Fitting a nanobody to a nucleotidyltransferase domain

How does a binder grip a surface that is greasy in one place, charged in another, and offers bare backbone in between? That is the problem posed by this site on the polymerase beta nucleotidyltransferase domain-containing protein from Candidatus Wolfebacteria. All structures and binding effects described here are predicted by computation, and none is measured.

Target sequence: MDEALIILFGSRAKGTARESSDFDVAVLKDHPIDYFGSEFGDMLRFMSEKFHMPYDRIDLVDLFDASPLLWHEAATHGKLLQGIEGQFVGFKIRAWKRFMGAQKLYRMRFTHLAEKMKTFT

Starting nanobody (VHH): QVQLAETGGGLVQPGGARTLSCAASESILRFQFLGWYRQAPGKPRELVAEILNNNFTKYGDSLKGRFTISRDNAANTVNLQMNNLAPEDTALYYCNARRKFYKYTEDYWGQGTQVTVSS

Folding the sequences together gives this model.
Amino acid sequence: MDEALIILFGSRAKGTARESSDFDVAVLKDHPIDYFGSEFGDMLRFMSEKFHMPYDRIDLVDLFDASPLLWHEAATHGKLLQGIEGQFVGFKIRAWKRFMGAQKLYRMRFTHLAEKMKTFT
Amino acid sequence: QVQLAETGGGLVQPGGARTLSCAASESILRFQFLGWYRQAPGKPRELVAEILNNNFTKYGDSLKGRFTISRDNAANTVNLQMNNLAPEDTALYYCNARRKFYKYTEDYWGQGTQVTVSS
Repeated sequence: MDEALIILFGSRAKGTARESSDFDVAVLKDHPIDYFGSEFGDMLRFMSEKFHMPYDRIDLVDLFDASPLLWHEAATHGKLLQGIEGQFVGFKIRAWKRFMGAQKLYRMRFTHLAEKMKTFT
Repeated sequence: QVQLAETGGGLVQPGGARTLSCAASESILRFQFLGWYRQAPGKPRELVAEILNNNFTKYGDSLKGRFTISRDNAANTVNLQMNNLAPEDTALYYCNARRKFYKYTEDYWGQGTQVTVSS
């Protein structure tokens, strides 16, 4: 199993953060993180020690089953903290494809509804 | 709304010991962070002890290893054992429970229990 992708995103990655801002850290593993089990605490301690973040200011984001929008936010301005660069590029491509697919489907539904409204009058 | 109730405060002689207990209105397993804070008159609230859901513990810098936080999942309580108490430990002690979700934190506090160490 490959190591997880750990991605800094949000204001800290964009360079717009203030000192009081939280750290938005996205993680993609081969399984979902149990937020109410020991894995959550283990991840926070790991990130705090390795990346020098106060653990109580880390906003941990699990990407395993996350929406296309959340993938897009992590991919667009994300900075890779840990993981293989090729896997991060692959993640960004998948995030873009998922995001574009969701937008295309939404526009198709609007167009279909608009055509139906024309035929009623 | 989660409610936290502290017990175990009171008057203690210097060098004495005391155990504080915090009962929660829902399972303590639903929180990633459980802790004790204290506030002496005219001073900011400070961390005493915190325990994470992986049992990692963190203590305030000034405690010199005299305090121990633990949780009792069966009793659904978070406990603070305090030893070798001194007048500087006189404060209102608060139980705290936190759980984090993306973009927001639920943060609950008890009303506090007074510990007074006679001088």

Residues are numbered sequentially along each chain, without an antibody numbering scheme, and every mutation is in the nanobody. At the start, its CDR1 loop meets target Y35, F36 and F40. CDR2 lies along the target helix bearing G41, D42 and R45 and reaches target Y55, while CDR3 meets the strands carrying target D24, D59 and V61. Each candidate is built from the incumbent, the best design so far, and compared with it.

1. What happens when CDR3 takes F101I, Y102F and T105V together? Result: the candidate ranks higher and becomes the incumbent. I101 keeps the contact with target F36 and adds Y35. F102, lacking the tyrosine hydroxyl, still touches target F9 and V61, trades L70 for D24 and D59, and forms a backbone-to-backbone hydrogen bond with L60. Binder K100 and K103 now pack against target D59, though K100 loses its hydrogen bond to the target D56 backbone. Position 105 makes no lasting contact either way. The loop may sit better against the strand, but no single mutation can take the credit.

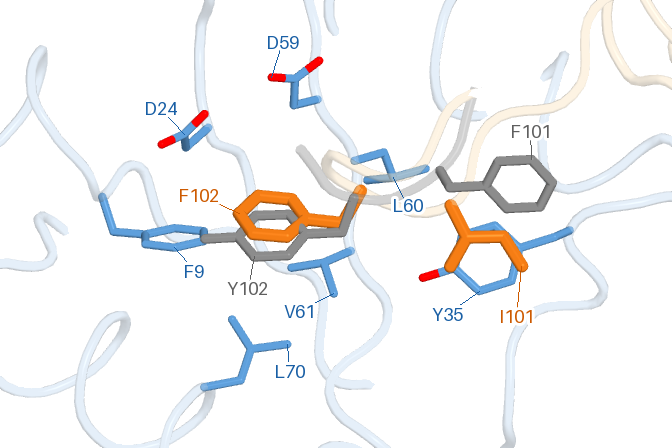
Y102F and F101I near target F9, Y35, D59, L60 and V61, with old side chains gray, new ones orange and target residues blue. Here and below, any dashes link polar atoms that lie close in one sampled model; a bond that most other predictions lack is treated as absent in the text.

2. How do Q32I in CDR1 and E50V and N53H in CDR2 fare? Result: they are strongly disfavored by the calculation, which finds no reliable binding pose. In the incumbent, Q32 hydrogen-bonds to the backbone of target Y35, E50 to target Y55, and N53 to the backbone of target Y35, G37 and G41. Isoleucine and valine side chains cannot form such bonds, and histidine has a different geometry. Any of these changes could be responsible.

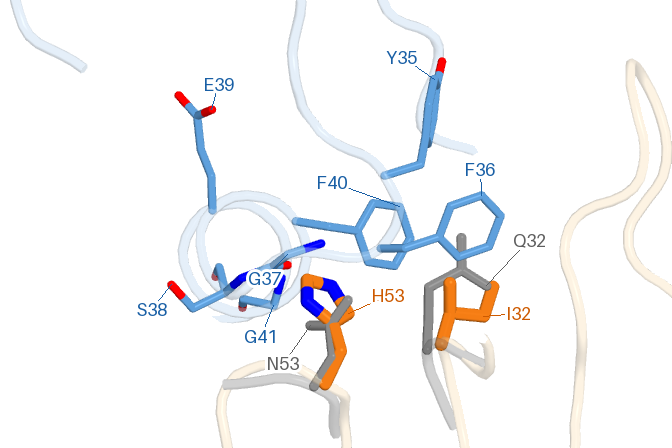
N53H and Q32I laid onto the earlier design's pose, beside target residues Y35 to G41.

3. What does L52G do in CDR2? Result: the candidate ranks far lower, and its placement on the target is uncertain. L52 rests against target Y55, a natural pairing of aliphatic chain and aromatic ring. Glycine removes that surface and frees the backbone, so both lost packing and a looser loop are plausible causes.

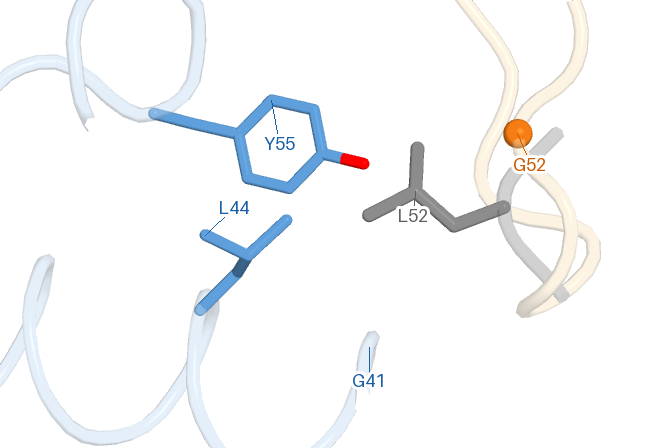
L52G with target G41, L44 and Y55.

4. How does N54T, also in CDR2, compare? Result: the modelled interaction gets weaker. N54 lies against target S38, G41 and D42, hydrogen-bonding to D42 and to the G41 backbone. Threonine keeps the bond to D42 but loses the packing there and the bond to G41. Its short, branched side chain apparently cannot serve both partners as the amide does.

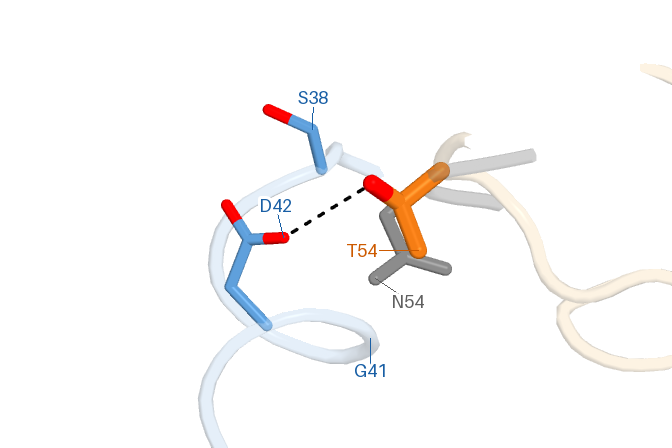
N54T with target S38, G41 and D42.

5. What follows from enlarging a CDR2 ring with F56W? Result: the calculation favors it, and W56 is carried forward. Both rings touch target R45 and Y55, so no new partner explains the gain. The broader, electron-rich indole may cover these residues better, and it is generally a good match for arginine's positive charge.

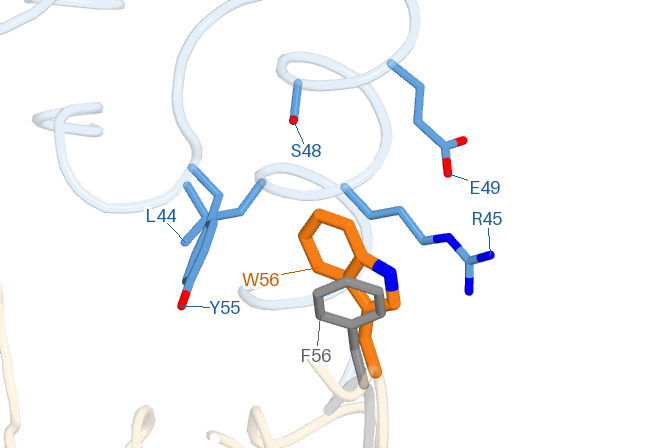
F56W with target L44, R45, S48, E49 and Y55.

6. Where do N54D, I101P and F102H, spanning CDR2 and CDR3, leave the design? Result: it ranks far lower, with no dependable pose. Aspartate would put a negative charge beside target D42. Proline would constrain the backbone where I101 meets target Y35 and F36, and histidine would bring polarity to the contact with target F9 and V61. Their separate effects are unknown.

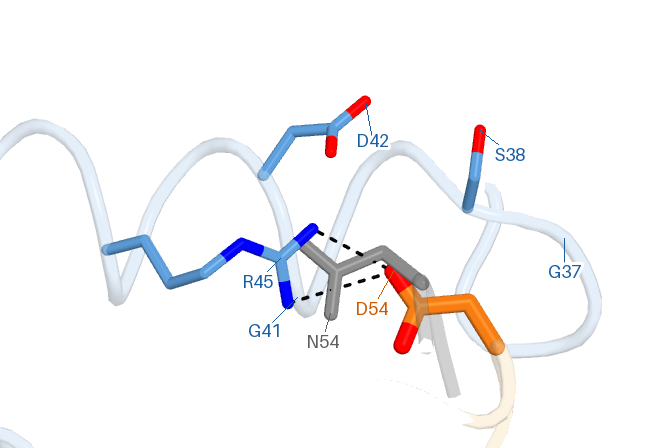
N54D with target G37, S38, G41, D42 and R45.

7. What is the effect of R30P in CDR1? Result: the ranking is about the same, and the incumbent stays. R30 leans on target F36, whereas proline only grazes it. Giving up both that packing and a positive charge costs little, which suggests a peripheral position.

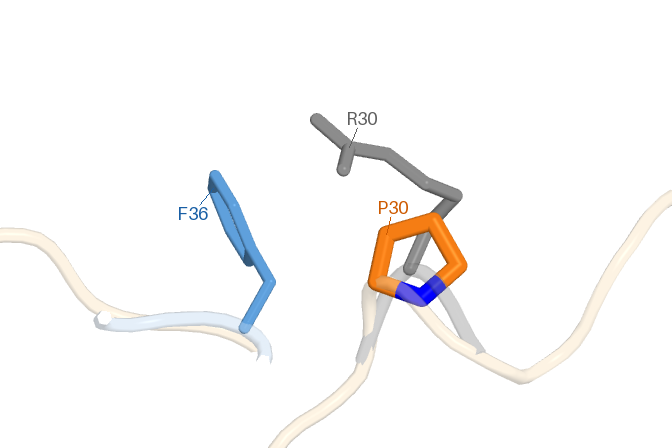
R30P with target F36.

8. What about N54G, which removes a CDR2 side chain? Result: the modelled interaction gets much weaker. Glycine only brushes target S38 and D42, and the amide's hydrogen bonds vanish. Binder N53 also loses its hold on target F40 and the G41 backbone, and binder K100 its bond to the target I58 backbone. New contacts, from N53 to target G37 and W56 to target L44, do not compensate. N54 seems to help position its neighbors as well as making contacts itself.

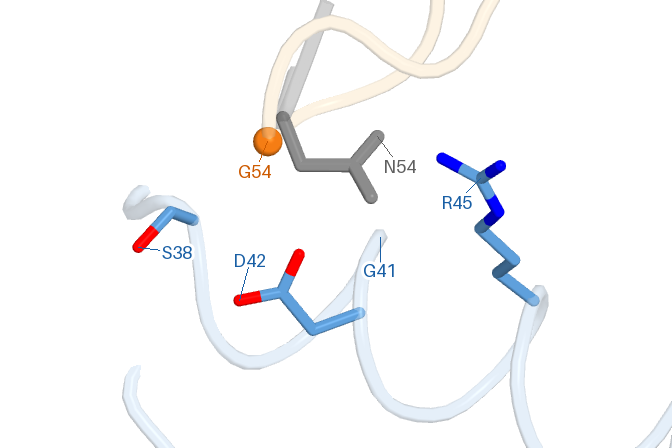
N54G with target S38, G41, D42 and R45.

9. How does Q32N, shortening a CDR1 side chain by one carbon, turn out? Result: it ranks higher and joins the incumbent. Asparagine keeps the hydrogen bond to the target Y35 backbone and the packing against target F36 and F40. The visible gain is at binder N53, which now also packs against target F36 and G37. The shorter amide may let the two loops settle closer to the target.

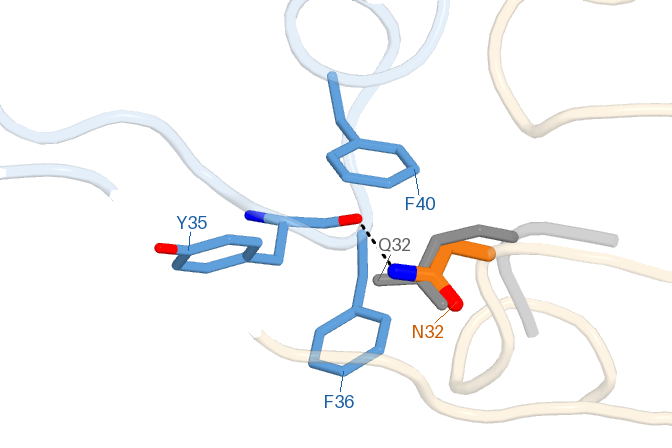
Q32N with target Y35, F36 and F40.

10. What comes of F102L in CDR3? Result: the candidate is disfavored by the calculation. Of the phenylalanine's partners, target F9, D24, D59, L60 and V61, leucine retains only V61. The backbone bond to L60 goes, as does the packing of binder K103 against target D59. Hydrophobicity alone seems insufficient, and the ring's reach and flat shape probably help seat the loop.

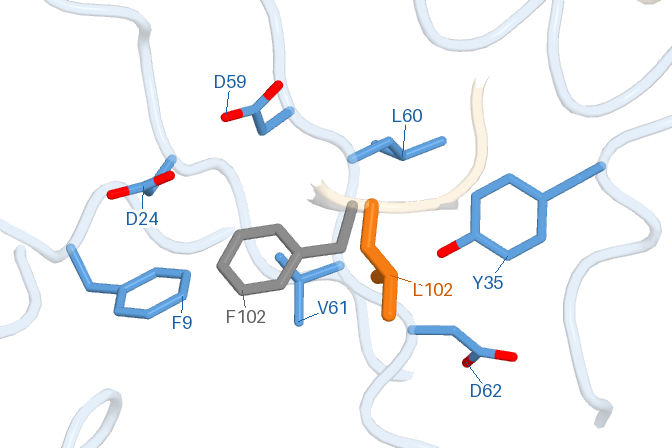
F102L with target F9, D24, D59, L60 and V61.

11. How does N32F do in CDR1? Result: the modelled interaction becomes far weaker. The ring touches target Y35 and F40 but loses F36 and cannot hydrogen-bond to the Y35 backbone. Binder N53 loses its packing against target F36, G37 and F40. A new salt bridge from binder K100 to target D22 and a contact from binder F102 to target L70 do not offset this. Despite its aromatic surroundings, this position appears to suit a small amide.

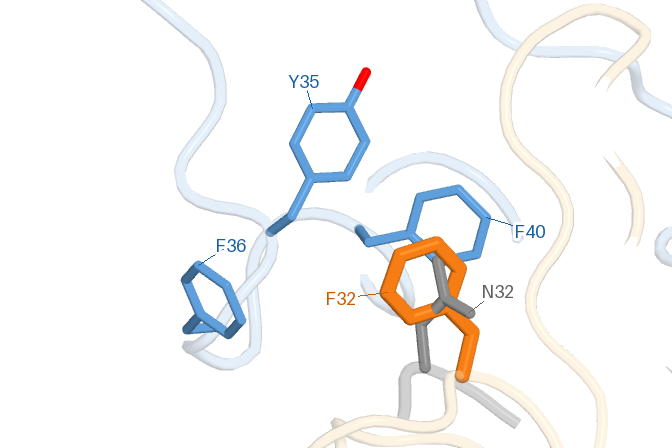
N32F with target Y35, F36 and F40.

12. What do L29F and R30K in CDR1 do alongside N54R in CDR2? Result: the candidate ranks much lower. Positions 29 and 30 only skim target F36, before and after. Arginine might be expected to pair with target D42, yet R54 makes no persistent contact. Binder L52 loses target L44, and binder N53 loses its packing on target G37 and its bond to the G41 backbone. Position 54 is the likeliest cause, though it is not isolated here.

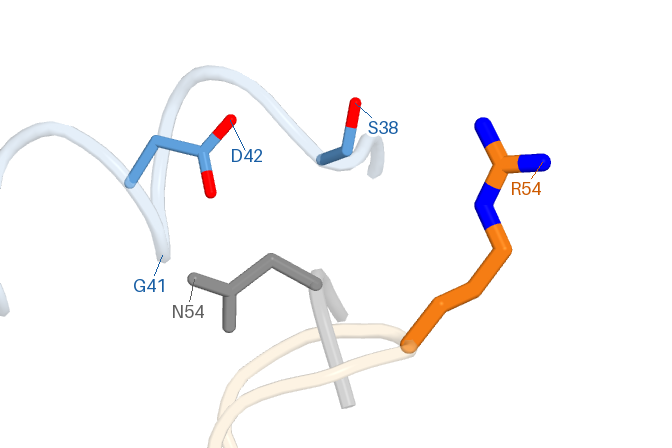
N54R with target S38, G41 and D42.

13. What does L29M change in CDR1? Result: the calculation has no real preference, so L29 stays. Leucine and methionine both make only glancing contact with target F36, and exchanging similar hydrophobic side chains at the rim probably gives the target little to distinguish.

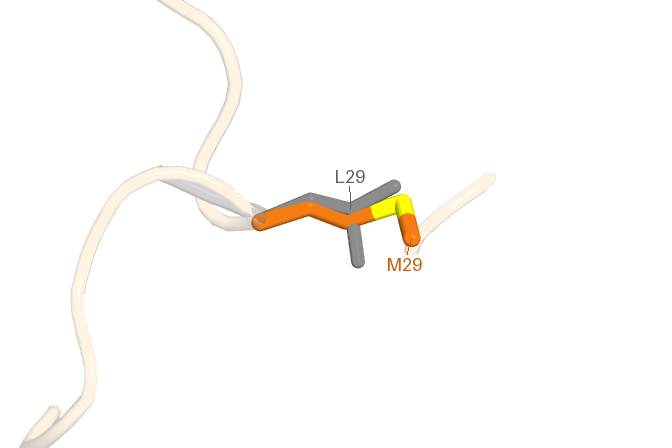
L29M, with no target residue close enough to be drawn.

14. How do R30M, N54H and W56E fare across CDR1 and CDR2? Result: the combination is heavily disfavored, and no trustworthy pose emerges. R30 has little contact to lose. Histidine, however, replaces the amide bonded to target G41 and D42, and glutamate removes the ring lying against target R45 and Y55. Whatever attraction glutamate might have for R45 does not rescue this combination.

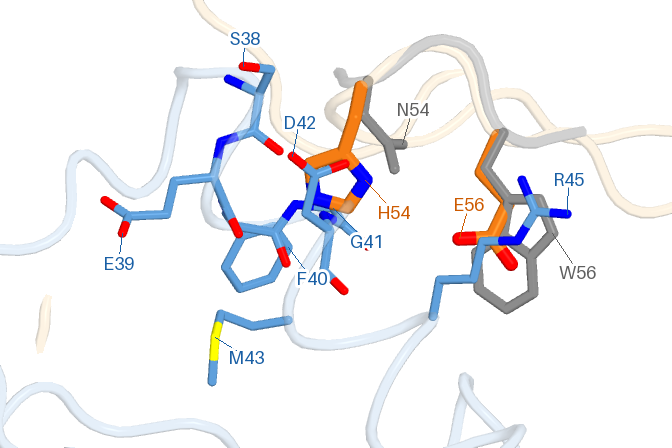
N54H and W56E laid onto the earlier design's pose, near target S38, G41, D42 and R45.

15. What happens with N32P in CDR1? Result: it ranks lower. Proline touches target Y35 and F40 but gives up F36 and the hydrogen bond to Y35, while binder N53 loses target F36 and F40. Binder K100 exchanges its bond to the target I58 backbone for links to target D22 and Y35. As with phenylalanine, losing the amide seems to unsettle the neighboring contacts.

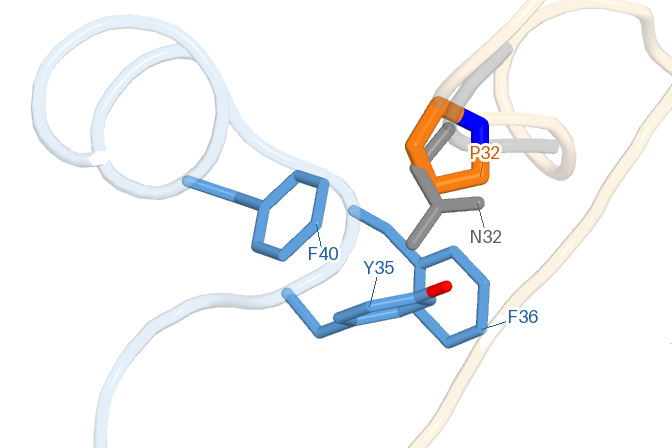
N32P with target Y35, F36 and F40.

16. What do R30D, L52Y and F102G, one in each CDR, do together? Result: the modelled interaction gets much weaker. Position 30 remains marginal, and Y52 touches target L44 and Y55 as leucine does, although binder F33 loses Y55. G102 keeps the backbone bond to target L60 but none of the ring's packing against F9, D24, D59 and V61. That loss is a likely contributor, consistent with F102L, but crowding by Y52 cannot be excluded.

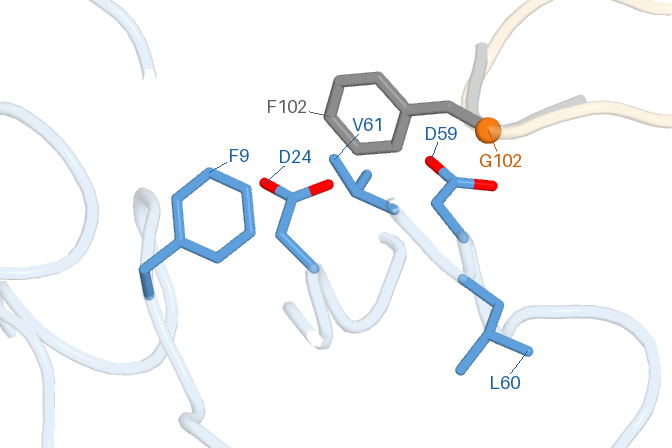
F102G with target F9, D24, D59, L60 and V61.

The best design overall is candidate 9, carrying Q32N, F56W, F101I, Y102F and T105V. It ranks far higher than the starting nanobody, and its interface is predicted with confidence.

Final sequence: QVQLAETGGGLVQPGGARTLSCAASESILRFNFLGWYRQAPGKPRELVAEILNNNWTKYGDSLKGRFTISRDNAANTVNLQMNNLAPEDTALYYCNARRKIFKYVEDYWGQGTQVTVSS

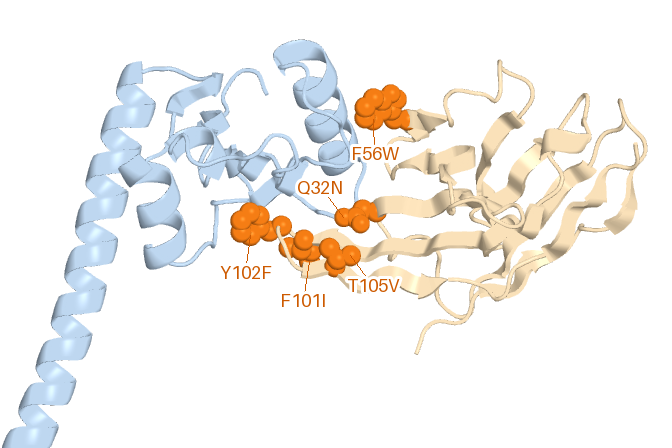
The whole final complex, with the target pale blue, the binder pale orange and side chains that differ from the start shown as orange spheres.

So what does this target want? The predictions favor compact amides facing its exposed backbone: binder N32 at target Y35, and binder N54 at target G41 and D42. They favor a leucine over glycine at binder 52, against target L44 and Y55, a large aromatic at 56 against target R45 and Y55, and phenylalanine at 102 across target F9 and V61.

The best model also uses binder N53 along the target backbone, F33 against target F40, L44 and Y55, E50 bonded to target Y55, I101 against target Y35 and F36, and K100 and K103 at the acidic patch of target D59 and D24. None of these is tested alone. Binder positions 29 and 30 tolerate the single mutations tried but gain nothing from them.

The predictions disfavor glycine at 52 or 54, threonine at 54, phenylalanine or proline at 32, and leucine at 102. Above all, they argue against giving up a well-placed amide for a side chain that merely looks complementary in charge or hydrophobicity.